Researcher: The binder covers a largely hydrophobic patch of helix, strand and loop, with acidic residues at its rim, on a NERD domain-containing protein from unclassified Nocardioides.

The target sequence, possibly a single domain, is: MQPLLSKGWVALHDVAWPGRPRASIDHVVFGPGGVFVIRRVGWSGRVDVQDGLLRQNGRTRDKVIGDAAEAARAVAEAMGGVEATAVVCVERDEPIEAWADDVLVCSPSKLVALLASLPETMDEATVARHEHRSPTTLPPSAVPRSMRSGRWWSR

The starting minibinder, 86 residues long, is: MNLKFSDKELYEFIKFLLMFLIRMKKKGLKRAKSEEEAEKIRSAYSKAMKRAKELLKELKREMRARGEDFDFDDLEDLEEEFEELQ

Predicted structure:
């Protein structure tokens, strides 16, 4: 994400889930290309998206997809009704890039490449306003150890 | 961006990007509350599509330079789908 920060993107980490003070969101990233609400998963085994379904070792992970979509809606509302895209970022090197319903499922390098390729739909003033408001609209989580297992820095 | 992708990986990324652009242009046009807002959406996504087309031209050039015959029909269909969005 650091190369994107020099291009006008803002990253918020360990964000309190709006309306669910005991839950948290791994990352909220916003910039010229829009607002992205990111859950990271560090699953072992085979991970793919087939027929719009996210699977790990053949098991469908519908709850992960549903939670990501709900988090994006909550963030969108907290930011004043913006368009937000839900992301499940699968922490691994092989390329993953697909949609599961309205949730983007991708590996980290594909997410970075996508964000760098998006149109400038949000100008600098709007990005700055959201950043300025973020301590109030998207405060850091008060819950220690949120989303830590398998989703934190395996590298 | 200086990531190295194989030709197949770059093909799949371009396909993914085009699908993303189509999806987001549709959403933007649906949310637009005026023709002025709709035109801003069309203009922004046309710029992104132009960059995606440049990536596709580069991929085609590189594959032809290596003597590979590759089918780009899926990507060209997505380009058409994008252009039909009003």
């Amino acid at each position: 994400m650091q190369p994107l920060l020099s291009k006008g993107w803002v990253a918020l980490h360990d964000v309190a889930w709006p309306g669910r003070p005991r839950a948290s969101i791994d990352h909220v990233v916003f910039g010229p290309g829009g607002v992205f609400v990111i859950r990271r998963v560090g699953w072992s085994g085979r991970v793919d998206v087939q027929d719009g379904l996210l699977r790990q070792n053949g098991r469908t992970r519908d709850k992960v997809i549903g939670d990501a979509a709900e988090a994006a809606r909550a963030v969108a509302e907290a930011m004043g009704g913006v368009e937000a895209t839900a992301v499940v970022c699968v922490e691994r090197d092989e390329p993953i890039e697909a949609w599961a319903d309205d949730v983007l499922v991708c590996s980290p390098s594909k997410l970075v490449a996508l964000l760098a390729s998006l149109p400038e739909t949000m100008d600098e003033a709007t990005v700055a306003r959201h950043e300025h408001r973020s301590p109030t609209t998207l405060p850091p989580s008060a819950v220690p150890r949120s989303m830590r297992s398998g989703r934190w820095w395996s590298r | 961006m200086n990531l190295k992708f194989s030709d197949k990986e770059l093909y799949e990324f371009i396909k993914f990007l085009l699908m993303f652009l189509i999806r987001m242009k549709k959403k933007g046009l649906k949310r637009a509350k005026s023709e002025e807002e709709a035109e801003k959406i069309r203009s922004a996504y046309s710029k992104a599509m132009k960059r995606a087309k440049e990536l596709l031209k580069e991929l085609k050039r590189e594959m032809r330079a290596r003597g590979e015959d590759f089918d780009f029909d899926d990507l060209e269909d997505l380009e058409e789908e994008f252009e039909e969005l009003q």

How do they fit together?

Modeller: The binder's first helix lays F13, F16, L17 and F20 across the patch, and its second helix meets a target loop around P119. All structures and changes in binding here are predictions, not measurements. Each step makes one mutation in the incumbent, the best design so far.

Researcher: Is A to Q at position 48 going to make it bind worse?

Modeller: Yes, far worse, by prediction. A48, in the second helix, rests against the target's P119, and with glutamine the binder cannot be placed reliably. The longer, polar side chain may fit poorly where a methyl group sat.

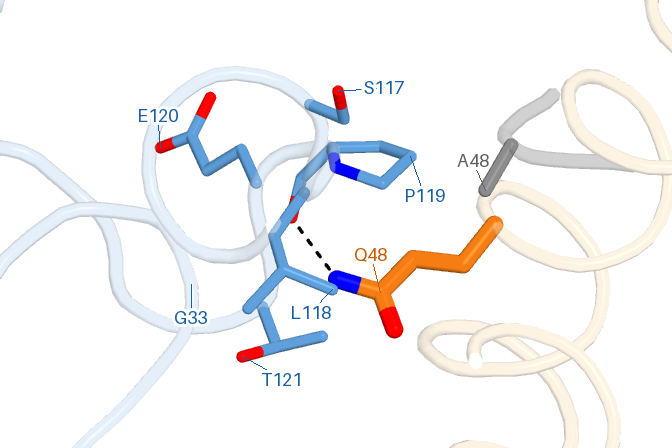
A to Q at binder position 48, with the old side chain gray, the new one orange and target residues, including S117 to T121, blue. Here and below, any dashes link polar atoms that lie close in one sampled model; the text goes by what most predictions agree on, which may be fewer bonds.

Researcher: Does A to G at position 44 give a better binder than the incumbent?

Modeller: No, a poorer one is predicted. A44 only grazes the target's P119, E120 and T121, and the variant's placement is uncertain. Glycine tends to loosen helices, which may matter more than that light contact.

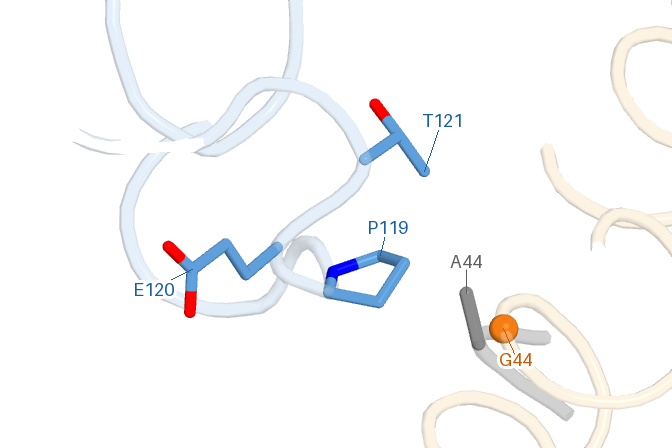
A to G at binder position 44, beside target P119, E120 and T121.

Researcher: Is binding impaired by R to M at position 23?

Modeller: Yes, in the prediction. R23, in the first helix, lies against the target's W99, hydrogen-bonds to the D101 backbone and forms a salt bridge with D102. Methionine can make neither polar link, but with no dependable structure for the variant, the cause stays open.

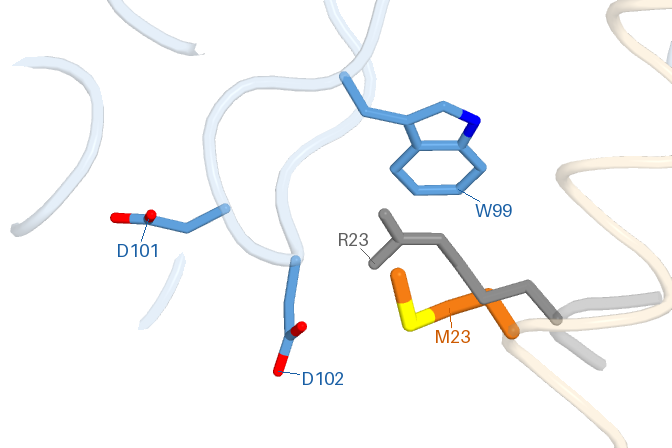
R to M at binder position 23, beside target W99, D101 and D102.

Researcher: Would L to A at position 17 make binding worse or better?

Modeller: Far worse, as computed. L17 meets the target's S117, and the alanine variant finds no convincing placement. Shortening the side chain probably leaves a gap in the helix's binding face.

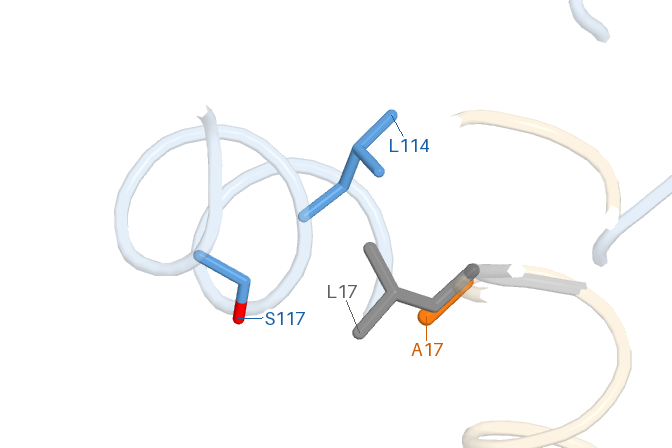
L to A at binder position 17, with the variant laid onto the earlier pose, beside target L114 and S117.

Researcher: What happens to affinity with F to H at position 16?

Modeller: Predicted affinity falls sharply. F16 nestles among the target's E97, A98, L104 and L114, whereas the histidine variant's position is unclear. A smaller, polar ring presumably suits those leucines badly.

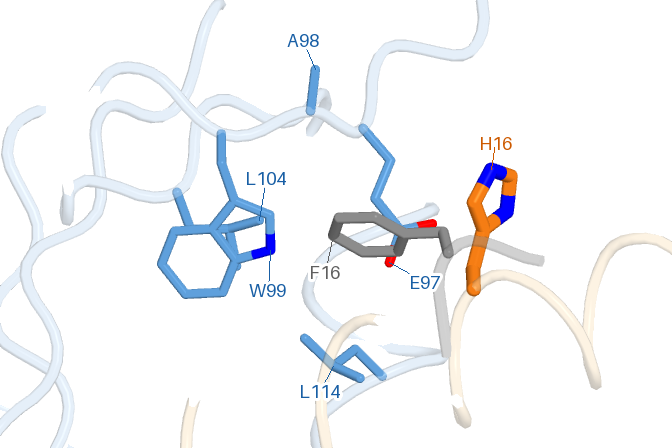
F to H at binder position 16, beside target E97, A98, W99, L104 and L114.

Researcher: Is F to Y at position 16 going to weaken binding?

Modeller: Yes, it is predicted to, though less than histidine. Again no trustworthy arrangement emerges. Tyrosine keeps the ring but adds a hydroxyl, so both results suggest that this site prefers a wholly nonpolar side chain.

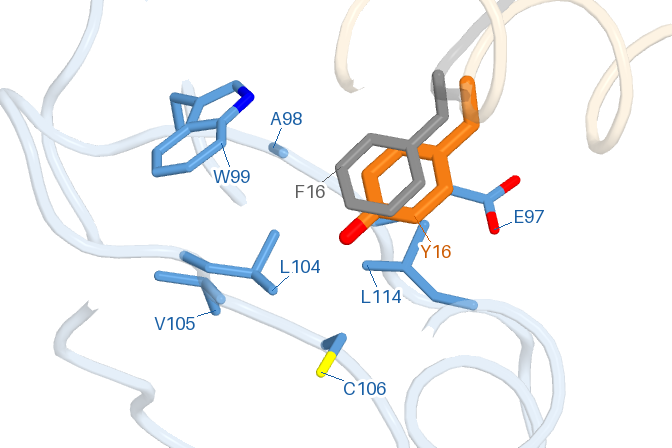
F to Y at binder position 16, with target residues including E97, W99, L104 and L114.

Researcher: Does E to D at position 9 make a better binder?

Modeller: No, they are predicted to be on par. E9, early in the first helix, brushes the target's P95 and K110. The shorter aspartate has no lasting contact, so those touches seem to contribute little. The starting design remains the incumbent.

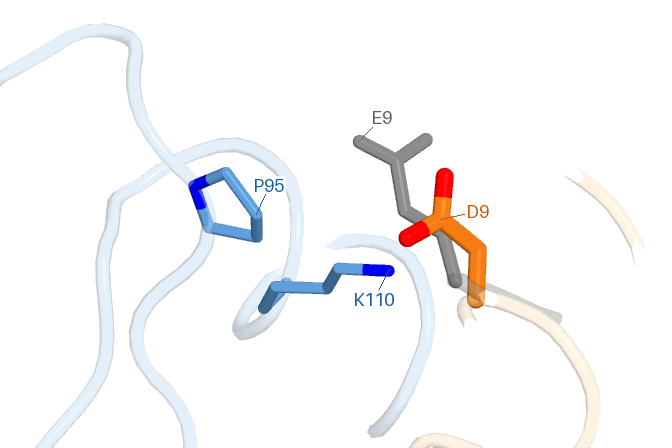
E to D at binder position 9, near target P95 and K110.

Researcher: Is binding impaired by K to M at position 25?

Modeller: Not at all; predicted binding is enhanced, and this becomes the incumbent. Neither residue at this first-helix position has sustained contact with the target. Elsewhere, the binder's E9 now settles against the target's P95, and its F16 against W99. Methionine may help the helix seat itself, but that is an inference.

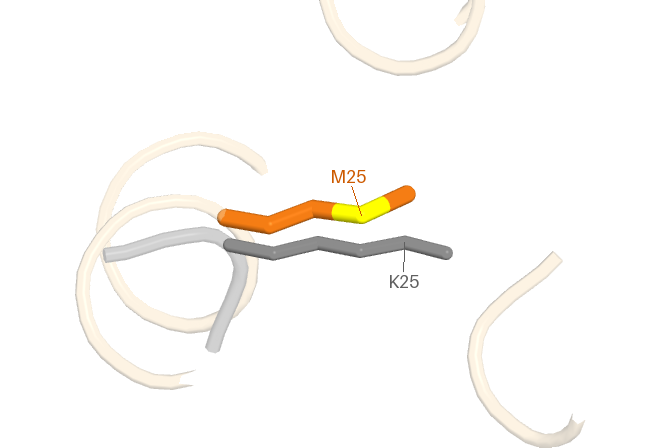
K to M at binder position 25, with no target residue close enough to draw.

Researcher: Would F to Y at position 5 make binding worse or better?

Modeller: Far better, by prediction, so it joins M25 in the incumbent. F5, in the opening loop, leans on the target's K110 and A113, while tyrosine keeps no regular contact. Meanwhile the binder's F13 gains the target's K110, and its M24 gains F36 and L118, although its F20 loses F36. Perhaps releasing the loop lets the helix sit more snugly.

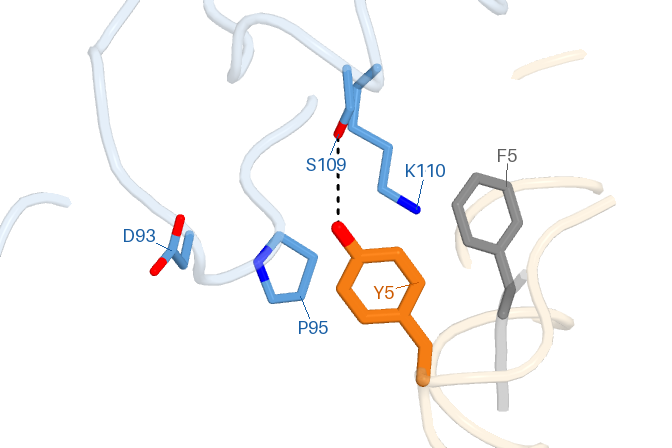
F to Y at binder position 5, with the old binder laid onto the new pose, near target D93, P95, S109 and K110.

Researcher: What happens to affinity with L to M at position 17?

Modeller: Predicted affinity holds steady, so leucine stays. Methionine keeps the target's S117 and adds A113 and L114. The binder's F20 also regains the target's F36, and its L21 reaches S117 and L118. Taken with the alanine result, this suggests the position needs nonpolar bulk, while further contacts need not bring a gain.

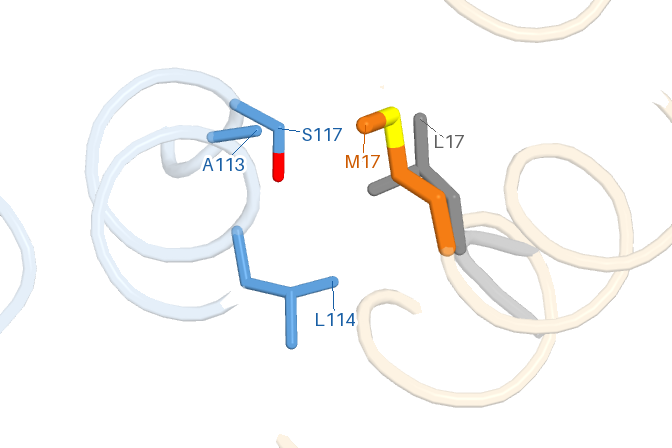
L to M at binder position 17, beside target A113, L114 and S117.

Researcher: Is Y to F at position 45 going to make it bind worse?

Modeller: No, it should bind about equally in the model. Both rings on the second helix cover the target's L118 and P119, and phenylalanine also meets T121. The hydroxyl appears dispensable, but the incumbent keeps tyrosine.

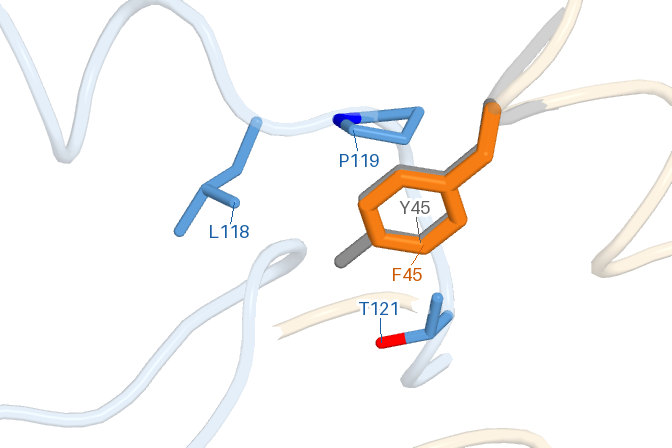
Y to F at binder position 45, beside target L118, P119 and T121.

Researcher: With M25 and Y5 in place, does A to Q at position 48 give a better binder?

Modeller: No, a poorer one is predicted. This time glutamine holds a contact with the target's P119, as alanine does, and the loss is milder than before. Both steps suggest that a small side chain suits this spot.

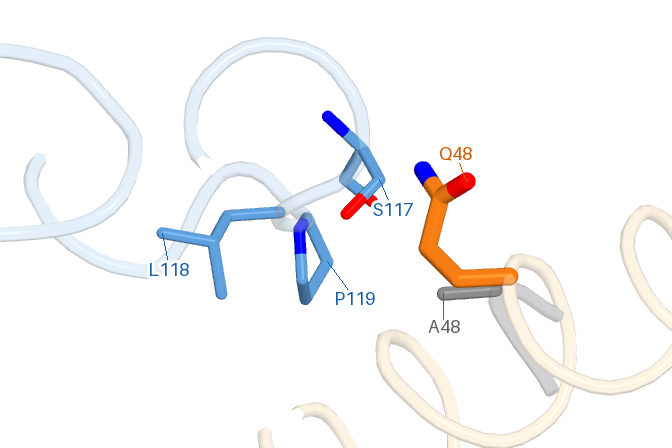
A to Q at binder position 48, beside target S117, L118 and P119.

Researcher: Is binding impaired by E to A at position 84?

Modeller: No, predicted binding is preserved. Neither side chain, near the end of the third helix, engages the target, which probably explains the indifference. E84 stays.

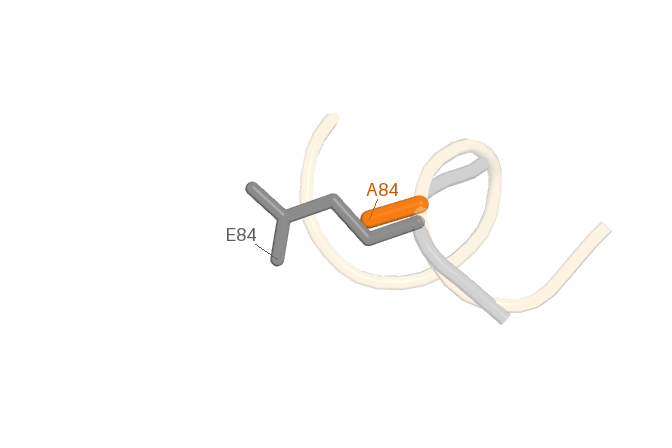
E to A at binder position 84, with no target residue close enough to draw.

Researcher: Would E to R at position 9 make binding worse or better?

Modeller: Neither, as modelled. Arginine rests on the target's P95 just as glutamate does, and the binder's L21 picks up the target's L118. With aspartate also neutral earlier, neither charge nor length seems important here. E9 stays.

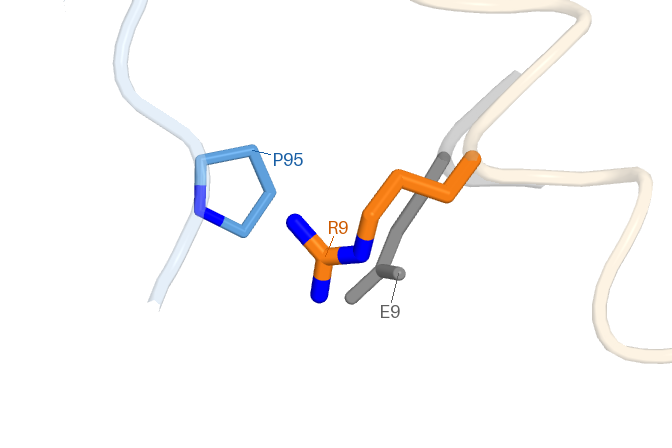
E to R at binder position 9, beside target P95.

Researcher: What happens to affinity with E to D at position 12?

Modeller: Computed affinity is about unchanged, and the incumbent stands. Both acids on the first helix only skim the target's E97. The like charges remain neighbours, so this says little about removing the charge.

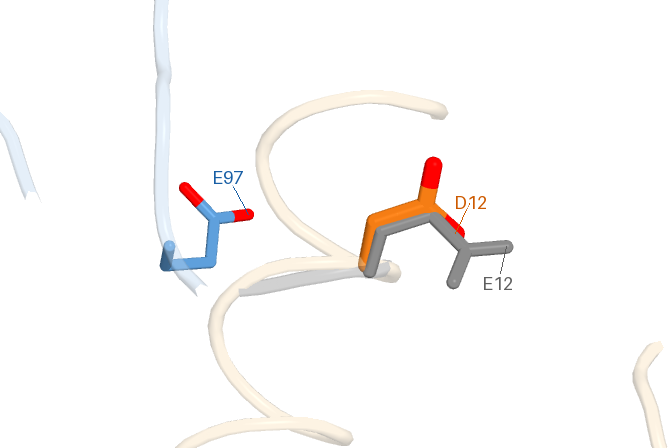
E to D at binder position 12, near target E97.

Researcher: Is R to S at position 23 going to weaken binding?

Modeller: No, it is predicted to bind about equally, and arginine stays. Serine still touches the target's W99 but loses the hydrogen bond to D101 and the salt bridge with D102. Those links therefore look dispensable in this incumbent. Methionine's setback came in the starting design, and the contacts cannot tell us whether the side chain or the background makes the difference.

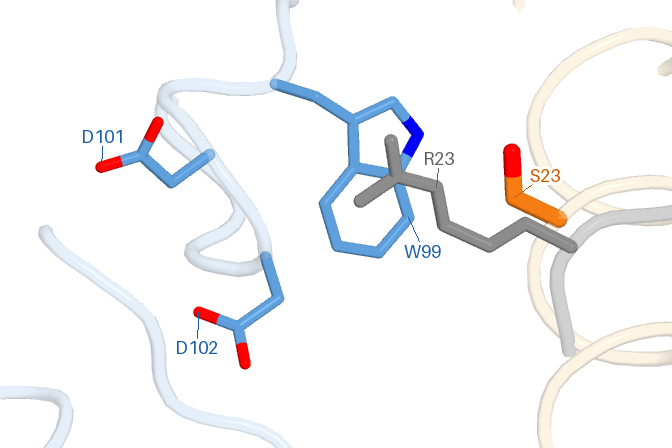
R to S at binder position 23, beside target W99, D101 and D102.

Researcher: Which design comes out best overall?

Modeller: The one carrying K to M at position 25 and F to Y at position 5. It is predicted to bind far better than the start, with a confidently modelled interface.

Its sequence is: MNLKYSDKELYEFIKFLLMFLIRMMKKGLKRAKSEEEAEKIRSAYSKAMKRAKELLKELKREMRARGEDFDFDDLEDLEEEFEELQ

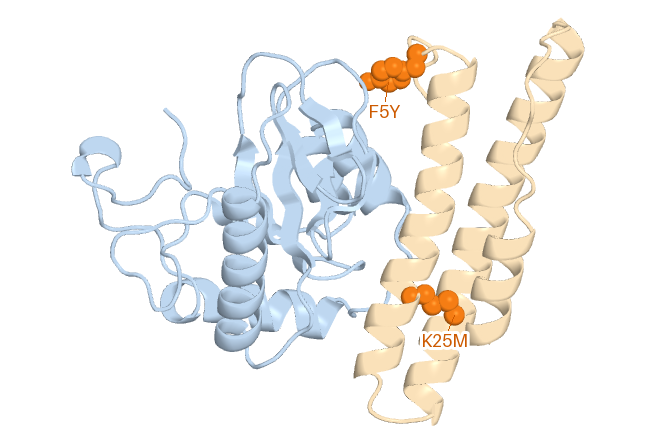
The whole final complex, with the target pale blue, the binder pale orange and the side chains that differ from the start as orange spheres.

Researcher: What does this target want from a binder?

Modeller: The predictions favor a helix with a broad nonpolar face. The binder's F13, F16, L17, F20 and M24 cover the target's F36, W99, L104 and the stretch from K110 to L118. Of these, only 16 and 17 are probed by mutation: 16 prefers phenylalanine to more polar rings, and 17 takes leucine or methionine, with alanine far worse.

Against the target's P119 loop, they favor alanine at binder positions 44 and 48, and accept either tyrosine or phenylalanine at 45. Glycine at 44 and glutamine at 48 are best avoided.

At the acidic rim, the binder's K27 and R31 meet the target's E83, and its R23 meets D102. Serine can replace R23 in the improved design, though methionine fares worse in the original. Binder positions 9, 12 and 84 tolerate the changes tried. Finally, the predictions favor Y5 and M25, neither in steady contact with the target, so residues off the interface deserve attention too.